An exposed, largely helical protein surface poses an awkward chemical problem: a binder has to cover its hydrophobic side chains without stranding the charged ones beside them. Here that surface belongs to a toll/interleukin-1 receptor domain-containing protein from Myxococcus, and the binder is a three-helix miniprotein of 63 residues.

Target: MAAQVERQRNEQLKKEREFQRQMSELLTPSQALMTASTEETKPHDFFISHASEDKDEVARPLYEALTAMGCEVWYDEFSLQLGDSLMRKINKGIAASRYGVVILSKKFLDKEWPQLELAALNAIEVRGVKKILPIWHHLTYDELLARAPMLADRVAADTSRKTIEEIAKQLKGMLD

Starting binder: QSESEIELEVFRDIIKAAGGDDEQFLEFLQYFFQNALADNDGEDYTFEELLELFLDFAREYLQ

Here is the predicted structure of the unmutated complex.
Amino acid sequence: MAAQVERQRNEQLKKEREFQRQMSELLTPSQALMTASTEETKPHDFFISHASEDKDEVARPLYEALTAMGCEVWYDEFSLQLGDSLMRKINKGIAASRYGVVILSKKFLDKEWPQLELAALNAIEVRGVKKILPIWHHLTYDELLARAPMLADRVAADTSRKTIEEIAKQLKGMLD
Amino acid sequence: QSESEIELEVFRDIIKAAGGDDEQFLEFLQYFFQNALADNDGEDYTFEELLELFLDFAREYLQ
């Protein structure tokens, strides 16, 4: 049993090394296609992406609290509706903001985002390419797991555990 | 690990989350470089632009 587990682990490591070698070979001739990240001055500290139905209850109060603390916040253009491209909206906010807040709610999930869109959102956050901060609003872990499992393991804050003011203070502290 | 390598790992994660494996990712990546990005010197695309283009091609390729 231990020898079989070790063989399986070694086989997996060999596959990963081969994948990394093959990927490195592709990078050499195609480095011109991969733009290196540059430091840029961002006009906004946060953008707040939210389902349009959550605007009055969550997004506007959070915007107001953060603005009162001196943060530059962009939110009105990030109301999400059925049929929008999630990643096109997120990328627009990221291009001009240091952090992106995404309000996860039943109304957000009701937009029924394609799996590739949710995978992209998850991947940019997990890999640390962009600072995406999910805030859960009226969602349980089980509800999120059932509808968008790839998002279920990440939470920056939860409106059932903190007031909007407390969440704004937490977000402001991340700017240090 | 370079920023370009990290960005490729994002693309790899997307394909795997959509049900693809590493062989499919490498085949797709080669297809992507050959067909989606013409004579590109790499100075013209931000990561955000490249990701949007990648998602457009991934949706078509994975159907």
């Amino acid at each position: 049993m231990a020898a079989q587990v070790e063989r399986q682990r070694n086989e997996q490591l060999k596959k990963e090394r081969e994948f990394q070698r093959q990927m490195s070979e592709l990078l050499t001739p195609s480095q011109a296609l991969m733009t290196a990240s540059t430091e840029e001055t961002k006009p906004h500290d946060f953008f707040i992406s939210h389902a349009s139905e959550d605007k009055d209850e969550v997004a506007r109060p959070l915007y107001e609290a953060l603005t009162a603390m001196g943060c530059e916040v962009w939110y009105d253009e990030f109301s999400l509706q059925l049929g929008d491209s999630l990643m096109r909206k997120i990328n627009k906010g990221i291009a001009a903001s240091r952090y992106g807040v995404v309000i996860l709610s039943k109304k957000f999930l009701d937009k029924e985002w394609p799996q590739l869109e949710l995978a992209a959102l998850n991947a940019i956050e997990v890999r640390g390419v962009k600072k995406i901060l999910p805030i859960w609003h009226h969602l349980t872990y089980d509800e999120l797991l059932a509808r968008a499992p790839m998002l279920a393991d990440r939470v920056a804050a939860d409106t059932s555990r903190k007031t909007i003011e407390e969440i704004a203070k937490q977000l402001k502290g991340m700017l240090d | 690990q370079s920023e370009s390598e990290i960005e490729l790992e994002v693309f790899r994660d997307i394909i795997k989350a959509a049900g693809g494996d590493d062989e499919q990712f490498l085949e797709f990546l080669q297809y992507f470089f050959q067909n989606a990005l013409a004579d590109n010197d790499g100075e013209d695309y931000t990561f955000e632009e490249l990701l949007e283009l990648f998602l457009d091609f991934a949706r078509e390729y994975l159907q």

Every structure and every effect on binding below comes from computation, not experiment. Each variant is built on, and compared with, the baseline, meaning the best design up to that point.

## Variant 1: D22N

Introduced into the binder, D22N gives a severely compromised predicted affinity. In helix 2, D22 lies against target F19 and near the like charge of target E16. Neutralizing it looks sensible, yet the variant has no reliable docked structure. The contacts do not explain why.

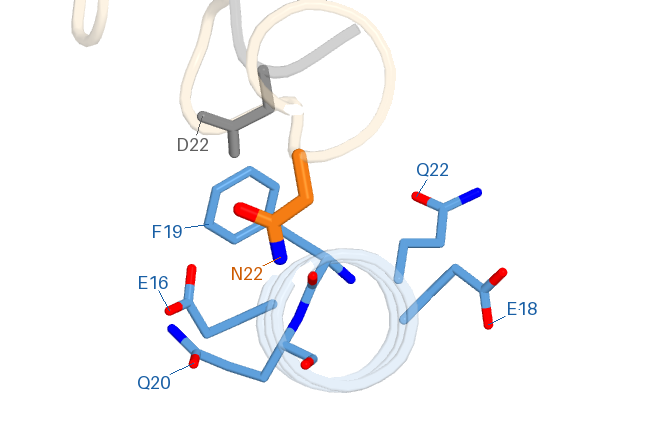
D22N laid onto the baseline pose near target E16 and F19, with the old side chain gray, the new one orange and target residues blue. In every panel, a dashed line is a polar contact in that particular model; some don't hold up in repeat predictions, and the text doesn't count them.

## Variant 2: F47M

With F47M, the binder likely ranks far below the baseline. F47 in helix 3 rests on target I124 and V129, and with methionine the binding mode becomes uncertain. A flexible chain may be a poor replacement for a broad, rigid ring on this hydrophobic patch.

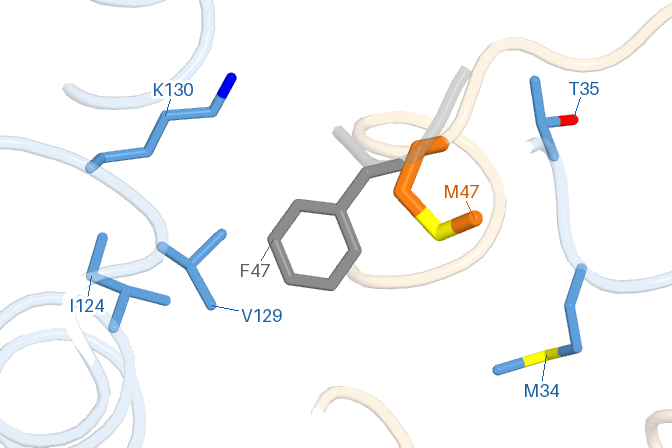
F47M laid onto the baseline pose, with target I124, V129 and K130.

## Variant 3: R59H

For R59H, the predicted call is essentially no change in binding. Histidine keeps the helix 3 contact with target L116 but loses the salt bridge to target E117. Elsewhere, binder D56 pairs with target R88 and binder Y45 gains a backbone hydrogen bond to target L33, which may compensate. The baseline keeps R59.

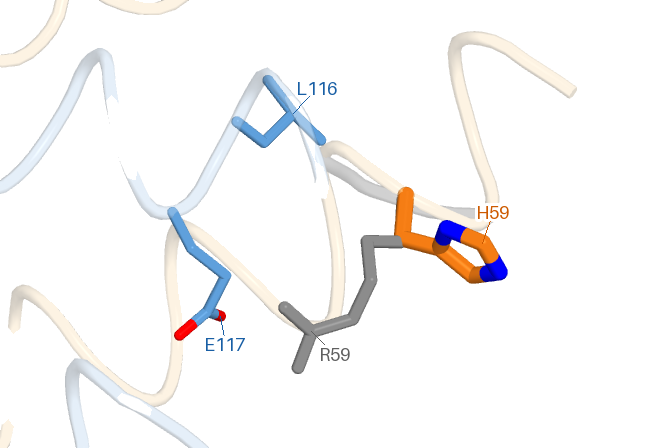
R59H beside target L116 and E117.

## Variant 4: F33Y+L55M

Modelled engagement of the target by F33Y+L55M wanes sharply. F33 in helix 2 meets target S30, while L55 in helix 3 sits among target M87, L116 and A120. No dependable pose remains, and this pair alone cannot separate the added hydroxyl from the reshaped hydrophobic contact.

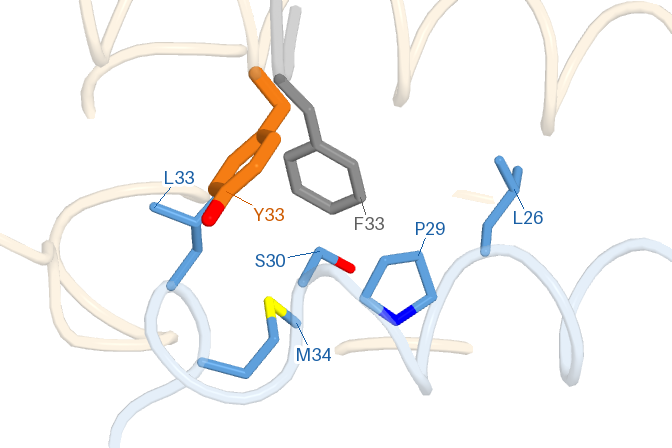
F33Y laid onto the baseline pose, with target L26, S30 and L33.

## Variant 5: E7R+E52R

As a result of E7R+E52R, expected affinity drops steeply and the docking becomes uncertain. E7 in helix 1 only grazes target M34 and S37, but E52 in helix 3 forms a salt bridge with target R88. Turning that attraction into repulsion is a plausible cause, though it is not tested alone.

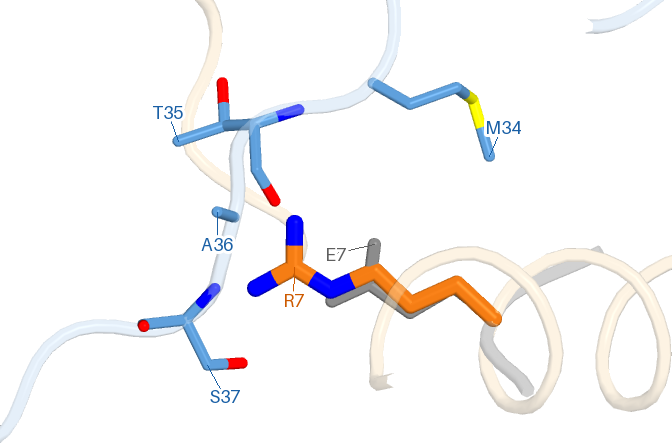
E7R laid onto the baseline pose near target M34 and S37.

## Variant 6: G42F+L55K

The predicted binding change for G42F+L55K is a large decrease, with no trustworthy placement. G42 has no steady target contact, but its loop may need glycine's flexibility. Lysine at 55 would bring a charge against hydrophobic target M87, L116 and A120. Either could be responsible.

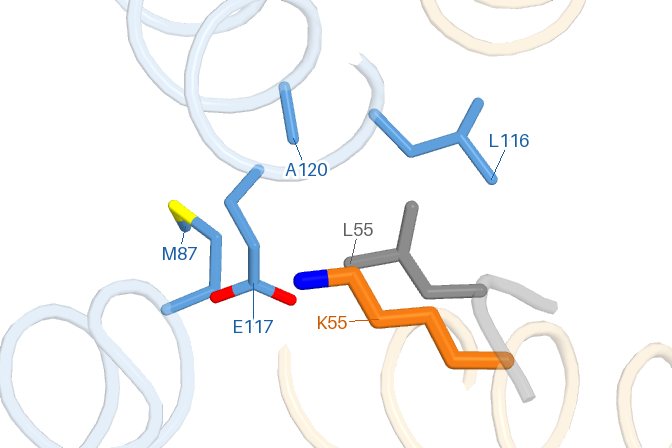
L55K laid onto the baseline pose among target M87, L116, E117 and A120.

## Variant 7: F33Y

Introduced alone, F33Y leaves predicted affinity badly compromised. The ring that met target S30 gains only a hydroxyl, yet the pose is no longer well defined. Perhaps there is no room or hydrogen-bond partner for it. This substitution suffices to explain variant 4, leaving the effect of L55M unknown.

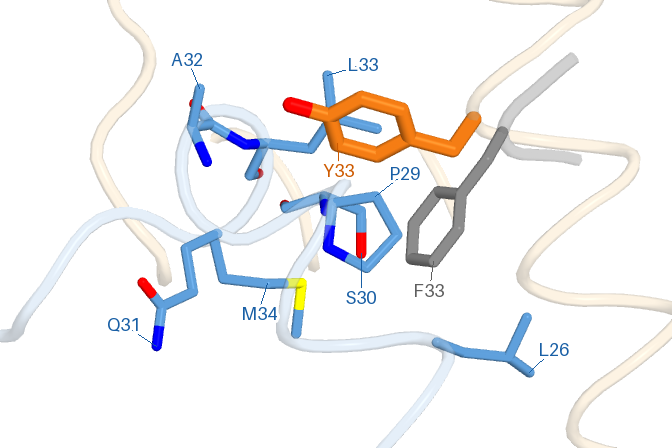
F33Y laid onto the baseline pose beside target P29, S30 and M34.

## Variant 8: S4N

With S4N, the binder likely ranks alongside the baseline. S4, early in helix 1, brushes target M34, and asparagine brushes both that residue and target Q31. Binder D44, Y45 and D56 gain contacts without a net benefit. One peripheral polar group seems as good as the other, and S4 stays.

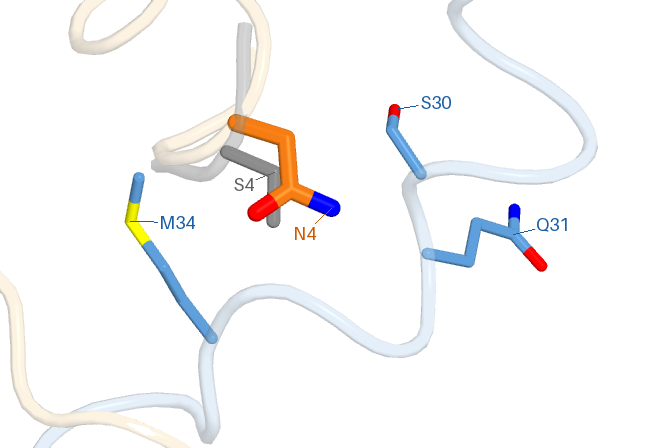
S4N near target S30, Q31 and M34.

## Variant 9: R12Y+D41N

For R12Y+D41N, the prediction is greatly reduced binding, without a settled pose. R12 in helix 1 forms a salt bridge with target E16 and leans on target F19, and tyrosine cannot supply that charge. D41 has no steady target contact but could support its own loop, so the cause is unresolved.

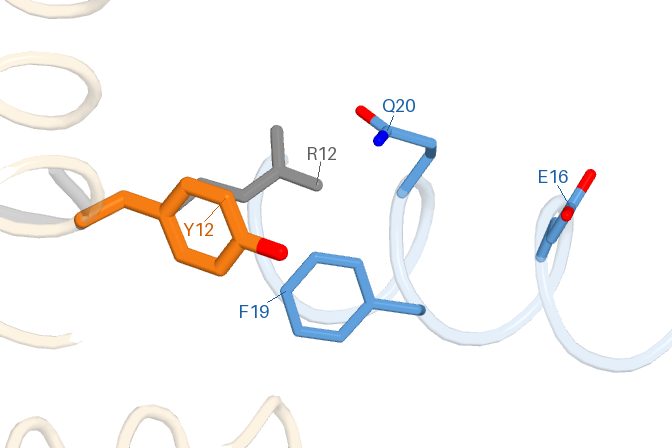
R12Y with target E16, F19 and Q20.

## Variant 10: A18L+E48V

Computed engagement by A18L+E48V falls away sharply, leaving no credible docking. A18 in helix 1 just reaches target L116. E48 in helix 3 contacts target N91, including a backbone hydrogen bond, and pairs with target K130. Valine forfeits that salt bridge and suits helices less well, though the larger leucine could also contribute.

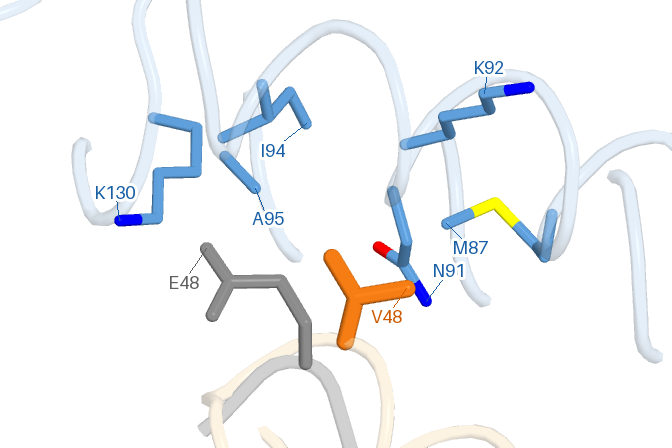
E48V laid onto the baseline pose near target N91 and K130.

## Variant 11: E7M

As a result of E7M, predicted affinity increases. Where glutamate only skimmed target M34 and S37, methionine lies firmly against M34. Binder S4 also settles onto target S30 and Q31, hydrogen bonding to the Q31 backbone, while binder V10 loses target I124. A nonpolar chain is probably a better neighbor for the target's methionine than a carboxylate. This becomes the baseline.

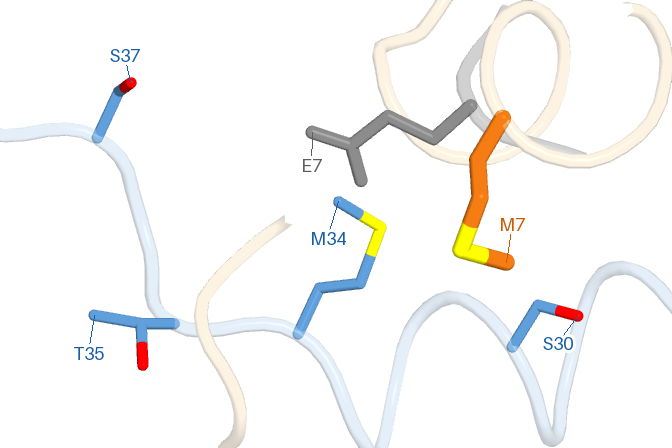
E7M beside target M34 and S37.

## Variant 12: D13K+L51F

The computed change for D13K+L51F is a large loss of binding, with the pose unresolved. D13 in helix 1 pairs with target R127, which lysine would repel. L51 in helix 3 lightly touches target M87, N91 and I124, and phenylalanine might crowd them or the binder's core. The two effects cannot be separated.

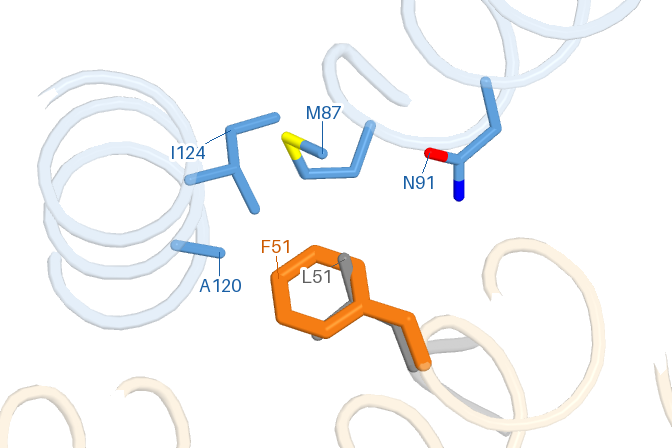
L51F laid onto the baseline pose among target M87, N91 and I124.

## Variant 13: F47I+L55F

Introduced together, F47I+L55F give a much weaker predicted affinity and no convincing pose. One removes the ring covering target M34, I124 and V129, and the other adds bulk against target M87, L116 and A120. Both remain hydrophobic, so shape probably matters at one or both sites, as F47M already suggests.

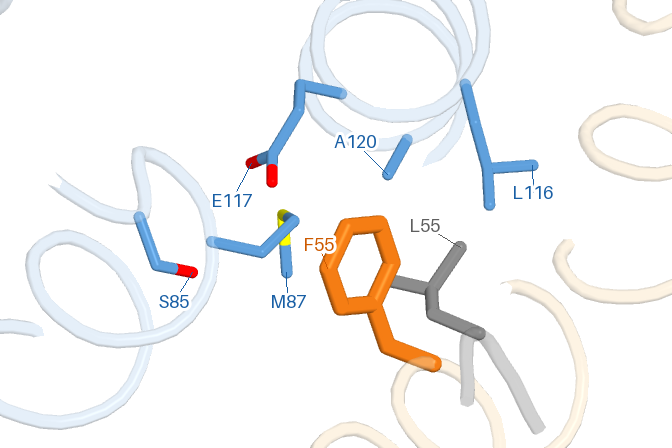
L55F with target M87, L116 and A120.

## Variant 14: I6E+D44K

With I6E+D44K, the binder likely ranks above the baseline. In helix 1, I6 touches target V129, whereas glutamate makes no steady contact. In the loop, D44 lies against target M34 and T35, whereas lysine runs along target E25, L26, L27 and T28 and hydrogen bonds to the backbone of target S24.

The pose shifts too: binder S4 gives up target S30 and Q31, while binder E3 meets target P29 and hydrogen bonds to S30. Lysine's length and charge may suit this stretch, but neither substitution is isolated. Both carry forward.

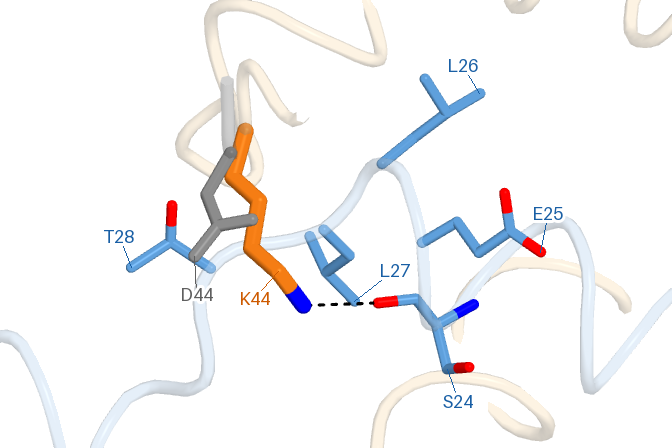
D44K with the old binder laid onto the new pose, beside target S24 through T28.

## Variant 15: D22N+Q30R

For D22N+Q30R, the predicted call is reduced binding. In helix 2, D22 now has no steady contact, and asparagine reaches target F19. Q30 grazes F19, whereas arginine hydrogen bonds to target Q22. However, the pose moves and binder E3 loses target P29 and S30. That loss may outweigh the gains, which include helix 1 contacts with target L27 and M34. The baseline stands.

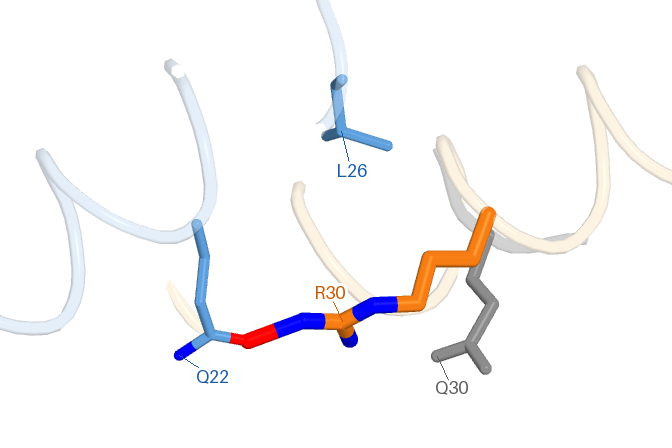
Q30R with the old binder laid onto the new pose, near target Q22 and L26.

## Variant 16: A18M+L26I

Modelled engagement by A18M+L26I intensifies. A18 is at the edge of contact with target Q115, L116 and A119, and methionine reaches far enough to rest on Q115 and L116. Position 26 in helix 2 touches target F19 before and after. The added nonpolar coverage at 18 is a reasonable explanation, though isoleucine may contribute. Both join the baseline.

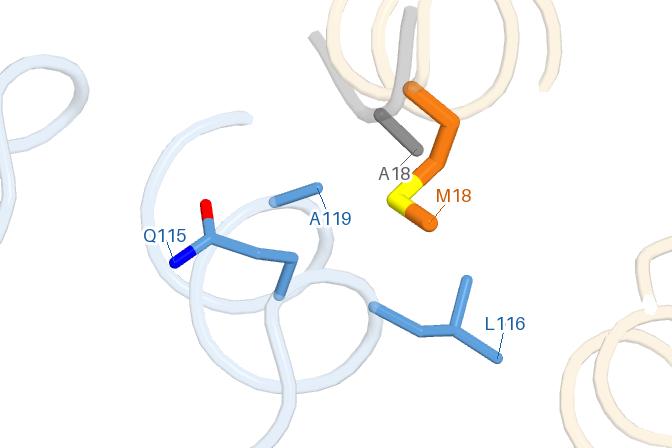
A18M beside target Q115, L116 and A119.

## Variant 17: S4A

With S4A, expected affinity holds. Binder position 4 now sits against target M23, and alanine keeps that contact, suggesting the hydroxyl adds little. The baseline retains serine.

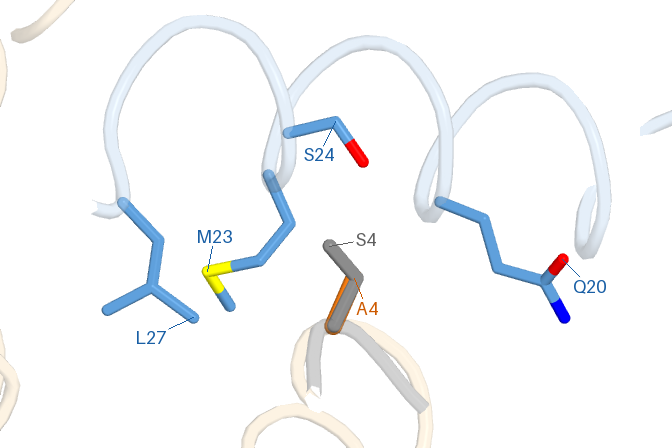
S4A next to target M23 and L27.

## Variant 18: S4R+L51G

The predicted change for S4R+L51G is a steep decrease in binding, with no reliable pose. Arginine puts a long, charged chain where serine meets target M23. Glycine removes the light contacts of L51 with target M87, N91 and I124, and may destabilize helix 3. Either could explain it.

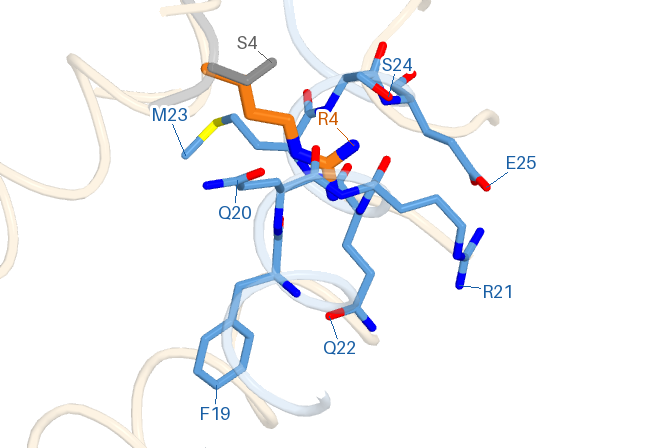
S4R laid onto the baseline pose near target Q20, M23 and S24.

## Variant 19: R12Y+E43K

Introduced into the binder, R12Y+E43K leave predicted affinity about the same. R12 has no steady contact in this baseline, so tyrosine costs no salt bridge and gains target F19. Loop position 43 trades glancing contacts with target E25 and L26 for one with target L33. The pose shifts, with binder E3 leaving target P29 and S30 for S37, and binder S4 meeting target S30 and Q31. Neither substitution is kept. The contrast with variant 9 could reflect the different baseline or partner substitution.

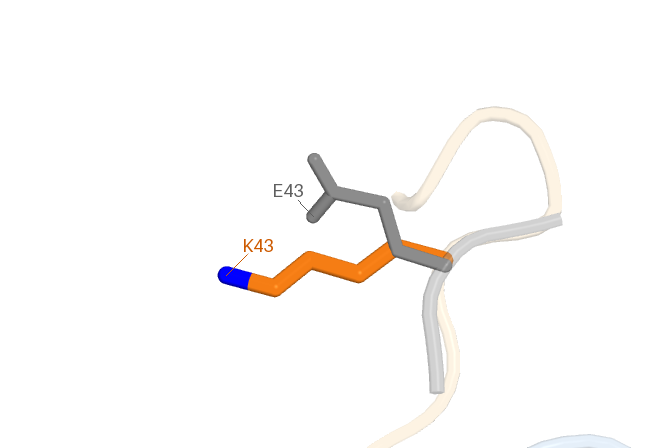
E43K with the old binder laid onto the new pose, with no target residue close enough to draw.

## The final design

The best design is variant 16, carrying I6E+E7M+A18M+L26I+D44K. Its predicted binding is far better than that of the starting binder, and its interface is modelled with confidence.

Final binder: QSESEEMLEVFRDIIKAMGGDDEQFIEFLQYFFQNALADNDGEKYTFEELLELFLDFAREYLQ

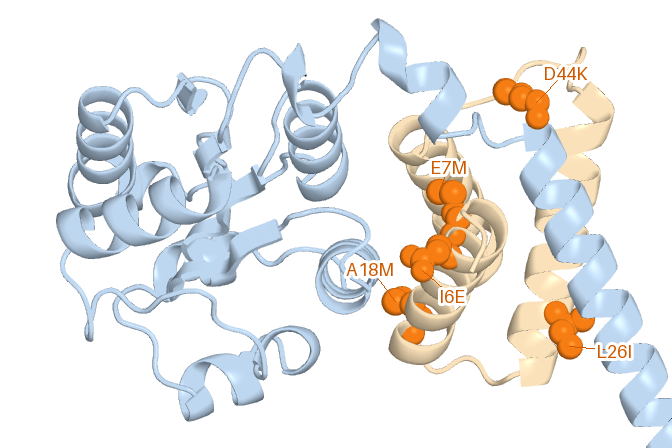
The whole final complex, with the target pale blue, the binder pale orange and side chains that differ from the start as orange spheres.

The predictions favor well-fitted hydrophobic side chains on three target patches. Binder M7, L8, F11, I26, L29, F33 and L50 cover target F19, M23, L26 and L27. Binder I14, M18 and L55 cover the surface around target L116 and A120. Binder F47 covers target I124 and V129. Phenylalanine is preferred at 33 and 47, where even conservative single substitutions are predicted to be very costly.

Around these patches, the models favor acids facing the target's basic residues: binder E9 and D13 with R127, E48 with K130, and E52 and D56 with R88. Binder E3, K44 and Y45 hydrogen bond along target S24 through S30. Position 4 tolerates small side chains, and the salt bridge from binder R59 appears dispensable.

The predictions argue against D22N, despite its apparent logic. They also discourage stripping or reversing the acids at 13, 48 and 52, or replacing L51 or L55, although that evidence comes only from paired substitutions.